Tuning a minibinder against TsaE

The starting design is a 75-residue minibinder that sits against a strand of its target, the tRNA threonylcarbamoyladenosine biosynthesis protein TsaE from Candidatus Uhrbacteria. The target sequence may represent just one domain.

Target: MKKRIVSHSERETFAFAKAFAKTLRGGTVVGLIGDLGSGKTTFVRGLARALGIRESVRSPTFTLMHVHRIRNSKLGFRVLIHVDAYRLRNERELEEIGIGEFLGKPDTVVLIEWADRVRGVLQKTKKIRRLHFFHETDPQKRRIEET

Starting design: MKVEFLPDDIKERYLLLAKKNGSYVDESGDSMVIVFRRPDNIIVLDFTPDDVQIFLLNEEEFEEFREELEELLRR

The two are predicted to dock like this:
């Protein structure tokens, strides 16, 4: 069943991310697809917060991949990996840093922003979920849909 | 320093990449930085006790990263 929400604020996006986190299982890859500023990164921040991941003090500028430990996981996975594929020239660059070693691992969930840029990587996994992020006419509104 | 939460095969893969590419930077304290220089880009792995960040940088961006890191480590 497709899940759809309209978010009016960062707080509402965080609330959706918290509910979404409860549905995650280890070995899942979540593709986040949408234009710049459509709420993908806000969603990832909300998801990380819901999983008890502490905010990083290091600059995220130029980050391709961030591997997070999850301390008190009642959901059965211990690692969250956040990939931002925005800067990739091709998906082989992601393969070179070993993304294949994380895909499908039962203790790991992988989130990929700009997942439409790495379709070949996504095709190698069987447990994939996709979230689409859209701007709305109201500049404060975002629409999030799972397909 | 060891990153204890990563699966052993993943940790071993990154250590193998460091040996294979001939670049290694070891930092004092609880952190470690490994730099892989490649023909078209620079890959930096930044290990802390809680996470691992991987950056894909050009030469100019690497200089900015290095300057920031050196400033932090002087404290």
């Amino acid at each position: 069943m497709k899940k759809r929400i309209v978010s009016h604020s960062e707080r509402e996006t965080f609330a959706f991310a918290k509910a979404f986190a409860k549905t995650l299982r280890g070995g899942t890859v979540v593709g986040l697809i949408g234009d710049l500023g459509s709420g993908k990164t806000t969603f990832v921040r909300g998801l990380a917060r819901a999983l008890g991941i502490r905010e990083s003090v290091r600059s995220p500028t130029f980050t391709l991949m961030h591997v997070h430990r999850i301390r008190n996981s009642k959901l059965g996975f211990r690692v969250l990996i956040h990939v931002d594929a925005y800067r990739l020239r091709n998906e082989r660059e992601l393969e070179e840093i070993g993304i294949g070693e994380f895909l499908g691992k039962p203790d790991t969930v992988v989130l990929i922003e700009w997942a439409d840029r790495v379709r070949g990587v996504l095709q190698k996994t069987k447990k994939i979920r996709r979230l689409h992020f859209f701007h709305e006419t109201d500049p404060q509104k975002r629409r999030i849909e799972e397909t | 320093m060891k990153v204890e939460f990563l699966p052993d095969d993943i940790k071993e893969r990154y250590l193998l990449l460091a040996k294979k590419n001939g670049s290694y930077v070891d930092e004092s304290g609880d952190s470690m930085v490994i730099v892989f220089r490649r023909p078209d880009n620079i890959i930096v792995l930044d290990f802390t006790p809680d996470d691992v960040q991987i950056f894909l940088l050009n030469e100019e961006e690497f200089e900015e990263f290095r300057e920031e890191l050196e400033e932090l480590l002087r404290r």

The binder's fourth strand pairs with the target's Leu64, Met65 and Val67 through backbone hydrogen bonds. Its first helix lies against the target's Ile97, Gly98, Glu101 and Phe102, while its second reaches the target's Phe62 and Arg87.

All structures and binding effects here come from computation, with nothing measured. Each trial makes one swap in the binder and is compared with the template, meaning the best design so far.

Trial 1. Binder Val52, on the fourth strand, pairs backbones with target Val67 and rests against it. What does V52I do? Prediction: the swap is harmless, with no real gain, so the template stays. Ile52 makes the same contacts, probably because it is another branched, nonpolar residue suited to a strand.

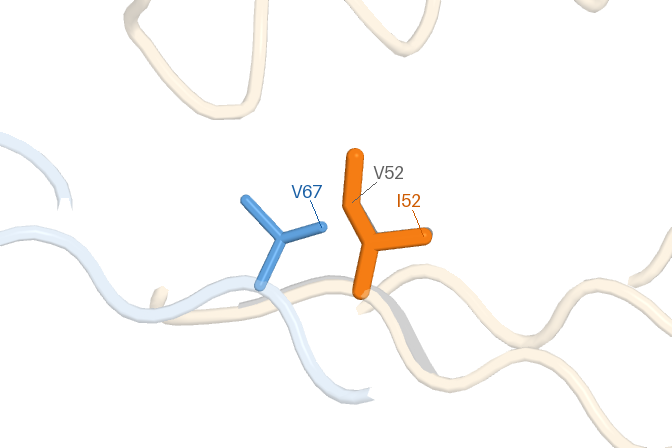
V52I beside target Val67, with the old side chain gray, the new one orange and target residues blue. In every panel, a dashed line is a polar contact in that particular model; some don't hold up in repeat predictions, and the text doesn't count them.

Trial 2. What if the same Val52, still against target Val67, takes a charge through V52D? Prediction: affinity falls, and Val52 stays. The variant cannot be placed with confidence. Aspartate is a poor strand former and a poor partner for valine, which may explain why it differs from isoleucine here.

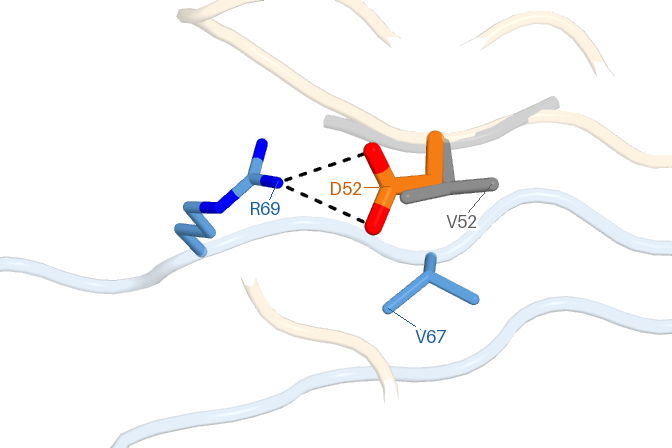
V52D with target Val67 and Arg69.

Trial 3. Further along the strand, binder Ile54 pairs backbones with target Leu64 and Met65, and nestles against Met65 and Ile97. How does I54R fare? Prediction: it is severely damaging and is dropped. No reliable pose emerges. A long, charged side chain probably fits badly among these nonpolar neighbors.

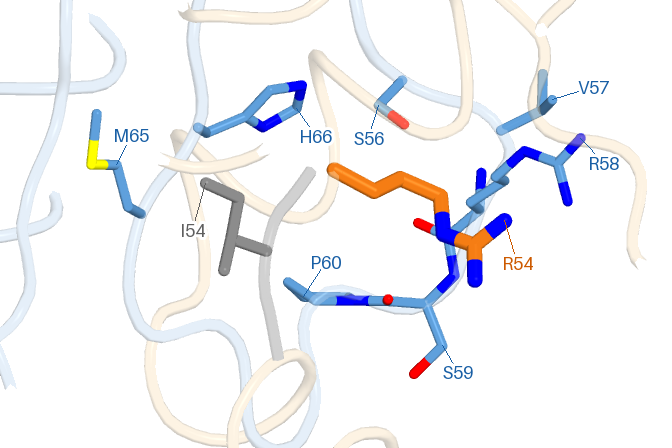
I54R laid onto the template's pose, near target Arg58, Met65 and His66.

Trial 4. In the loop before that strand, binder Asp50 forms a salt bridge with target Arg71. What follows from D50N? Prediction: the swap is tolerated, leaving affinity about level and the template unchanged. Asn50 hydrogen-bonds to Arg71, so a neutral polar partner appears to be enough.

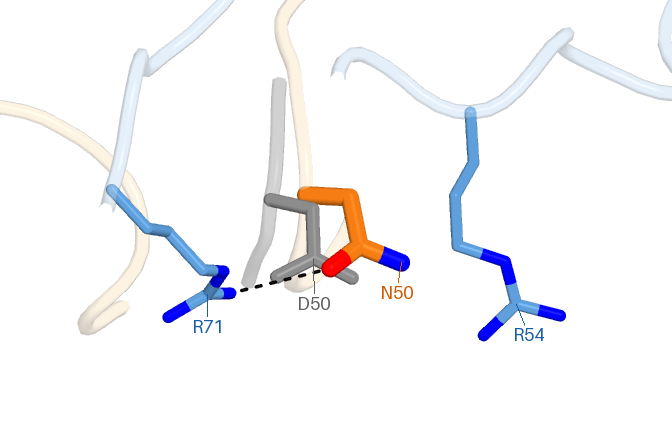
D50N with target Arg54 and Arg71.

Trial 5. Binder Arg38, on the second strand, makes a salt bridge with target Glu96. What happens with R38L? Prediction: affinity rises, and this variant becomes the template. Leu38 leans on Glu96, and binder Asn41 gains a hydrogen bond to target Arg89. Leucine may settle this region better than a flexible arginine, whose salt bridge could be worth little in competition with water.

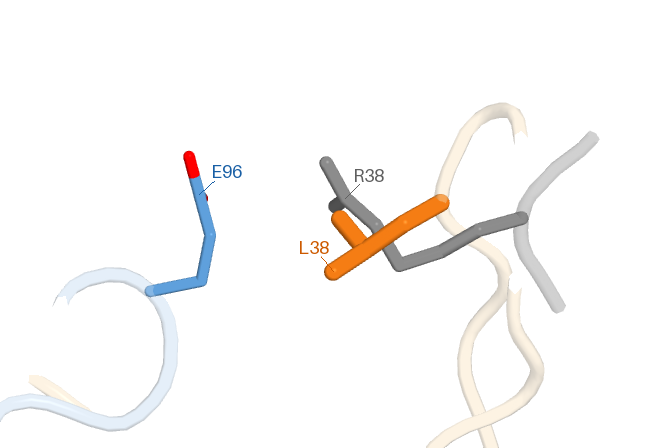
R38L beside target Glu96.

Trial 6. On the second helix, binder Glu61 touches target Phe62 and forms a salt bridge with Arg87. Where does E61M lead? Prediction: the variant is expected to be a much weaker binder, so Glu61 stays. Its placement is uncertain. Methionine could still offer nonpolar contact but cannot pair with arginine, which suggests that this charge matters.

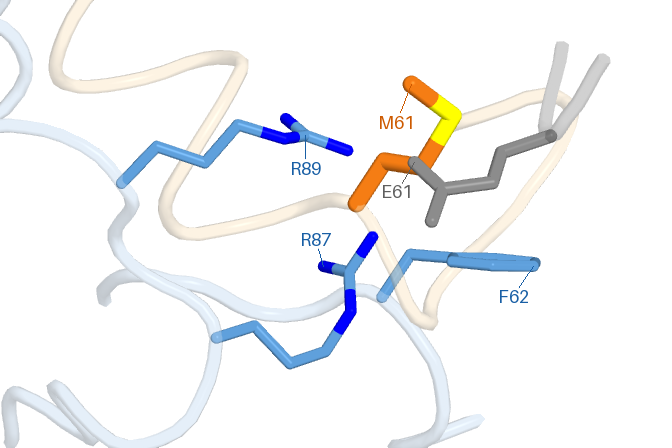
E61M laid onto the template's pose, near target Phe62, Arg87 and Arg89.

Trial 7. Back at binder Ile54, which lies against target Met65 and Ile97, what does I54D bring? Prediction: affinity falls steeply, and the swap is discarded. Again there is no dependable pose. Since a long positive residue and a short negative one both fare so poorly, the site probably needs nonpolar character.

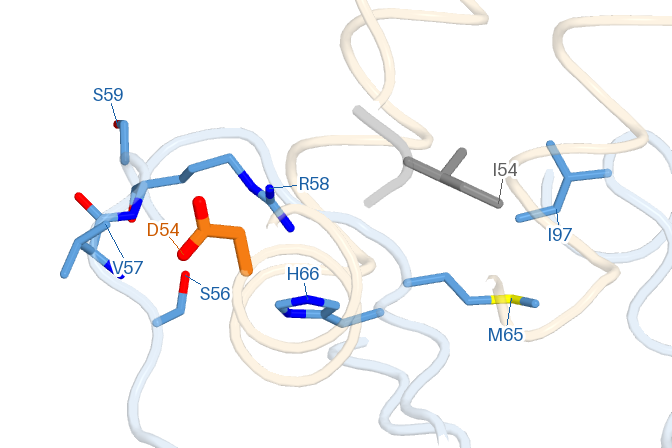
I54D laid onto the template's pose, near target Met65, His66 and Ile97.

Trial 8. Binder Leu17, in the first helix, only grazes target Glu96. What is the effect of L17V? Prediction: it underperforms in silico, and Leu17 remains. Val17 has no lasting target contact. Binder Gln53 gains a hydrogen bond to target Ser56, but binder Asn41 loses its bond to target Arg89. Valine is less comfortable in helices, so the cost may lie within the binder.

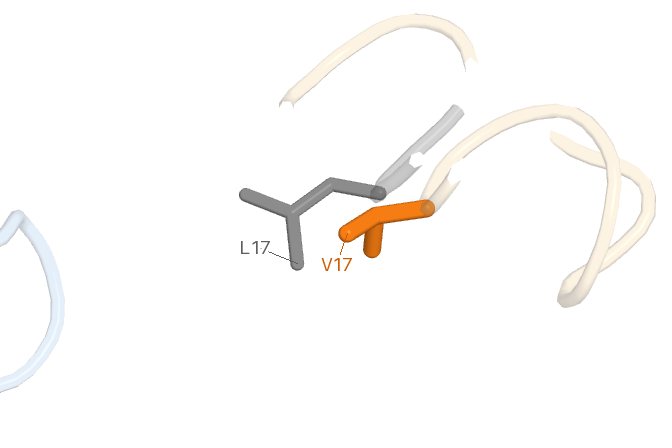
L17V, with the template laid onto the new pose and no target residue close enough to draw.

Trial 9. The binder's last residue, Arg75, sits near the like charge of target Arg58. How does R75E turn out? Prediction: the charge reversal is harmful and is not kept. Glu75 finds no steady partner, and binder Leu38 loses touch with target Glu96. Removing a repulsion has not created an attraction, though the contacts do not fully explain the decline.

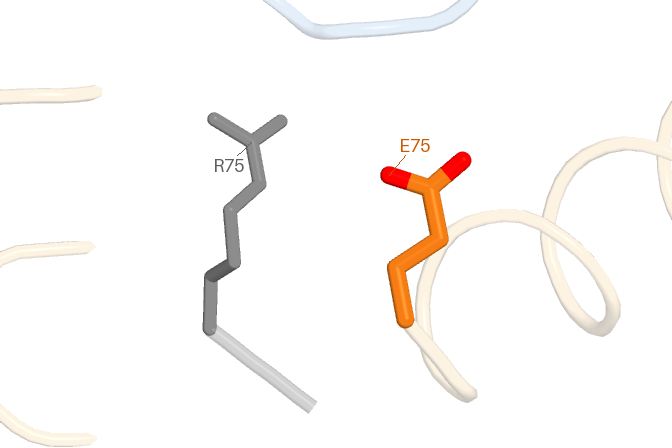
R75E, with the template laid onto the new pose and no target residue within drawing range.

Trial 10. Binder Arg13, in the first helix, now hydrogen-bonds to the backbone of target Glu95, lies against Gly98 and Glu101, and forms a salt bridge with Glu101. What does R13Y do? Prediction: it is advantageous and joins the template. Tyr13 still covers Gly98 and Glu101 and bonds to the Glu96 backbone. Binder Tyr14 and Glu64 gain contact with target Phe102 and Phe62, respectively. A flat ring probably suits the surface left open by glycine, while the hydroxyl supplies a hydrogen bond.

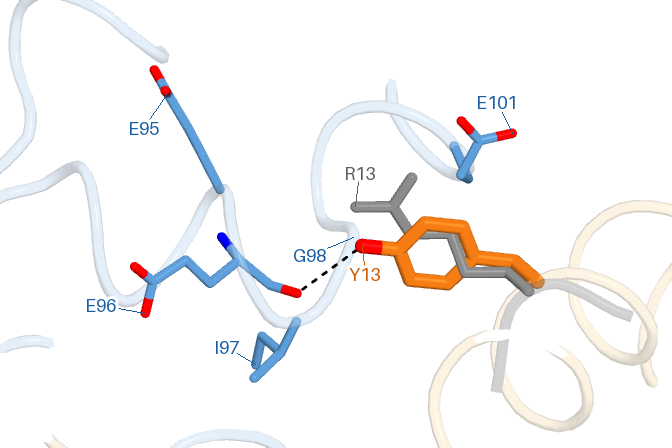
R13Y with target Glu95, Glu96, Ile97, Gly98 and Glu101.

Trial 11. Binder Asp51 opens the fourth strand, touching and hydrogen-bonding to target His66. What comes of lengthening it with D51E? Prediction: affinity falls, so the template stands. Glu51 keeps both interactions, but binder Gln53 stops resting on target Thr63, and binder Glu64 and Phe65 leave target Phe62. The extra length may nudge the binder out of position.

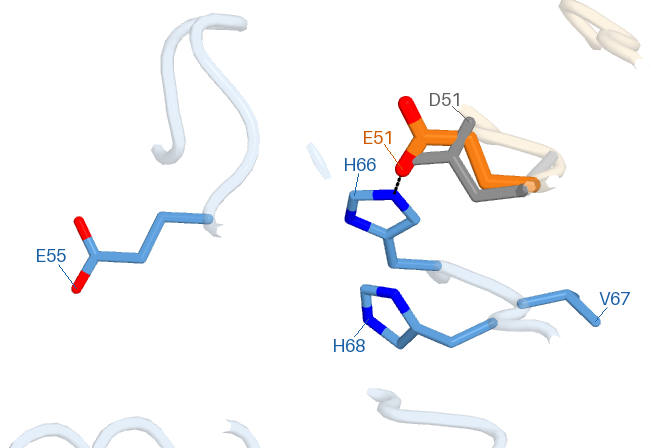
D51E with target Glu55, His66, Val67 and His68.

Trial 12. Binder Phe55, on the same strand, rests against target Ser59 and Phe62. How does F55W compare? Prediction: it underperforms badly in silico and is set aside. Trp55 touches Phe62 and Thr63 and hydrogen-bonds to Thr63 and the Thr61 backbone. However, binder Leu56 loses its backbone bonds to target Phe62 and Arg87, suggesting that the bigger ring pries this end of the strand loose.

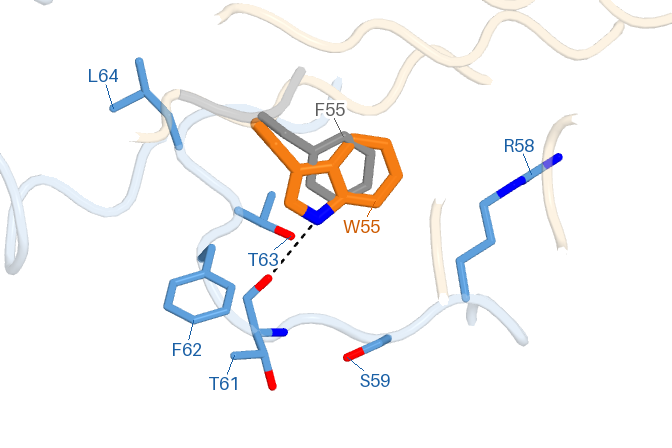
F55W with target Ser59, Thr61, Phe62 and Thr63.

Trial 13. Binder Asp40, in a loop, has no steady target contact in the current template. What does D40P change? Prediction: the swap is helpful and is carried forward. Pro40 just brushes target Arg89, and binder Leu38 no longer leans on target Glu96. These contacts do not explain the gain, but proline may stiffen the loop in a useful shape.

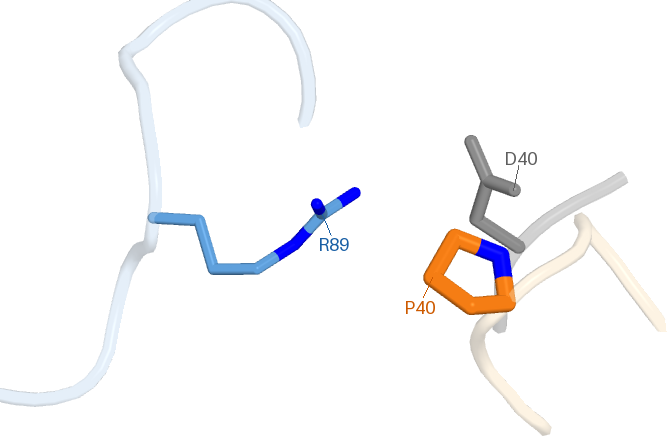
D40P beside target Arg89.

Trial 14. Binder Pro7, in a loop before the first helix, also lacks a regular partner on the target. What about P7F? Prediction: affinity is essentially unchanged, and Pro7 stays. Phe7 settles on target Val67 and Arg69, while binder Phe5 loses those very contacts. One ring seems simply to replace the other.

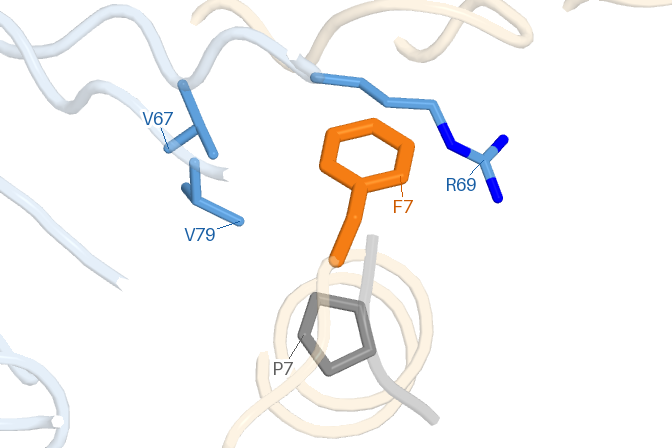
P7F with target Val67, Arg69 and Val79, the template laid onto the new pose.

Trial 15. Binder Phe65, in the second helix, now rests on target Phe62. What results from F65L? Prediction: a weaker binder is expected, so Phe65 is retained. Leu65 makes no consistent target contact, and binder Leu56 loses its backbone pairing with Phe62. Leucine probably lacks the reach and flat face needed to meet that ring.

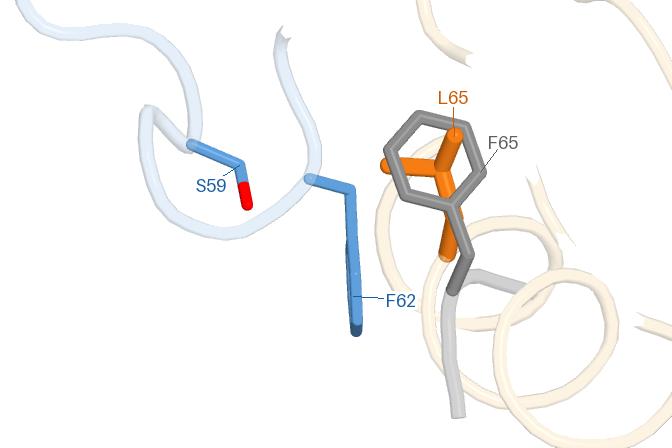
F65L with target Ser59 and Phe62.

Trial 16. Binder Leu57 closes the fourth strand and also touches target Phe62. How does L57Y perform? Prediction: it is strongly damaging and is not adopted. Tyr57 still meets Phe62, but farther away binder Phe5 leaves target Val67 and binder Ile10 leaves target Glu101. The added bulk may shift the whole binder, though the local contacts do not account for so large a drop.

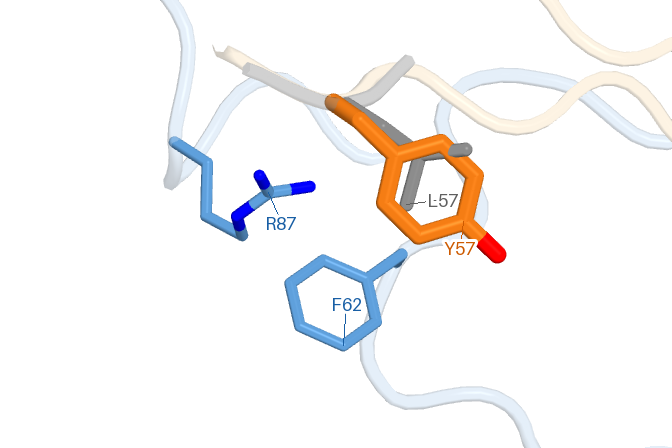
L57Y with target Phe62 and Arg87.

Trial 17. Binder Phe5, in the opening loop, lies on target Val67 and Arg69. What does adding a hydroxyl through F5Y do? Prediction: affinity falls, and the template is unchanged. Tyr5 gives up that packing and makes a backbone hydrogen bond to Arg69. Binder Ile10 moves from target Glu101 and Lys105 to Val67 and Val79. The more polar ring may sit less easily on this patch.

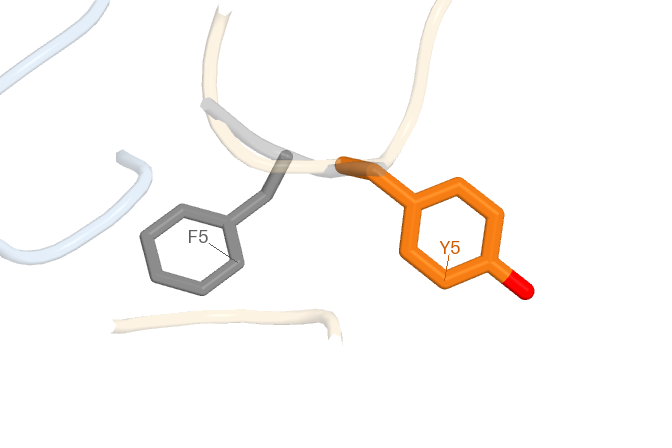
F5Y, with the template laid onto the new pose and no target residue near enough to show.

Trial 18. Binder Gln53, midway along the fourth strand, touches target Arg58, Thr63 and His66 and hydrogen-bonds to Thr63. What is the result of Q53E? Prediction: the swap is harmful, so Gln53 stays. Glu53 gains a salt bridge with Arg58 and keeps the Thr63 and His66 contacts, yet binder Phe5 and Ile10 slip off target Val67 and Glu101, respectively. The new pairing may not repay the cost of enclosing a charge.

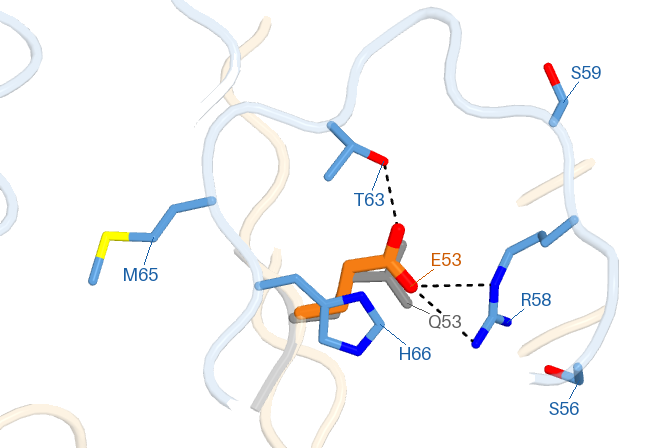
Q53E with target Arg58, Thr63 and His66.

Trial 19. Binder Leu72, late in the second helix, leans on target Arg58. What happens with L72A? Prediction: it underperforms in silico, and Leu72 is kept. Ala72 has no stable target contact, and binder Gln53 also loses touch with Arg58. Leucine probably supports the nonpolar stem of that arginine, which alanine is too short to reach.

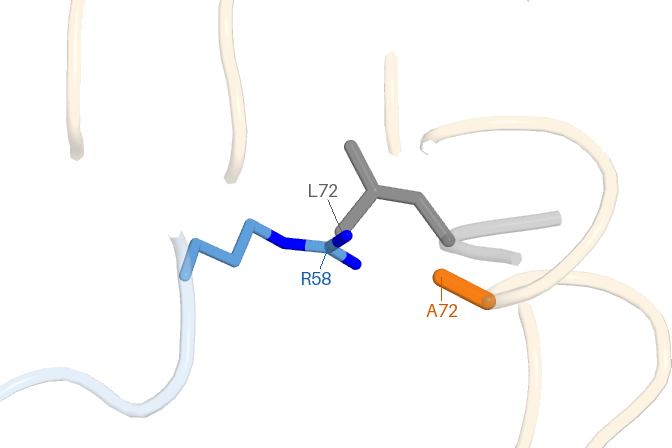
L72A with target Arg58, the template laid onto the new pose.

The best design overall carries R38L, D40P and R13Y. It is predicted to bind far more strongly than the starting design, and its modelled interface is confident.

Final design: MKVEFLPDDIKEYYLLLAKKNGSYVDESGDSMVIVFRLPPNIIVLDFTPDDVQIFLLNEEEFEEFREELEELLRR

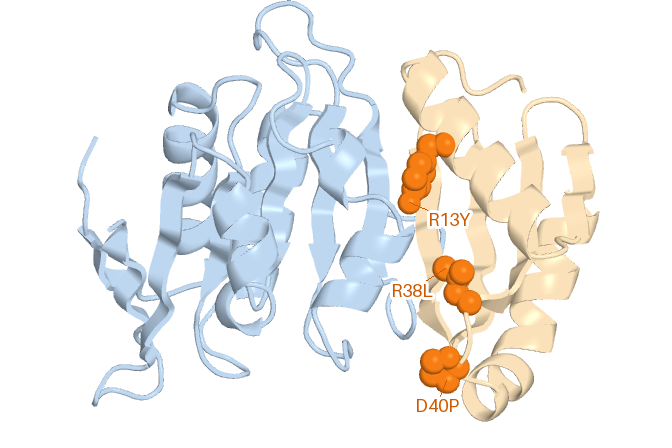
The final complex, with the target pale blue, the binder pale orange and side chains that differ from the start as orange spheres.

What does this target want from a binder? The predictions favor a strand that pairs with the target's backbone from Phe62 to Val67. On that binder strand, they favor valine or isoleucine at 52, isoleucine at 54, short aspartate at 51 and neutral glutamine at 53. Around target Phe62, they favor binder Phe55, Leu57 and Phe65, with Glu61 also pairing with target Arg87.

On the flanks, the predictions favor binder Tyr13 over target Gly98, binder Phe5 on target Val67 and Arg69, and binder Leu72 against target Arg58. Binder position 50 accepts aspartate or asparagine opposite target Arg71. Binder Leu38 and Pro40 are preferred too, perhaps for the shape they give, as neither holds a steady target contact in the final design.

The predictions argue against charges at binder positions 52 and 54, larger rings at 55 and 57, loss of the acid at 61, an acid at 75, and smaller side chains at 17, 65 and 72. A new salt bridge or hydrogen bond is no guarantee of better predicted binding when contacts elsewhere give way.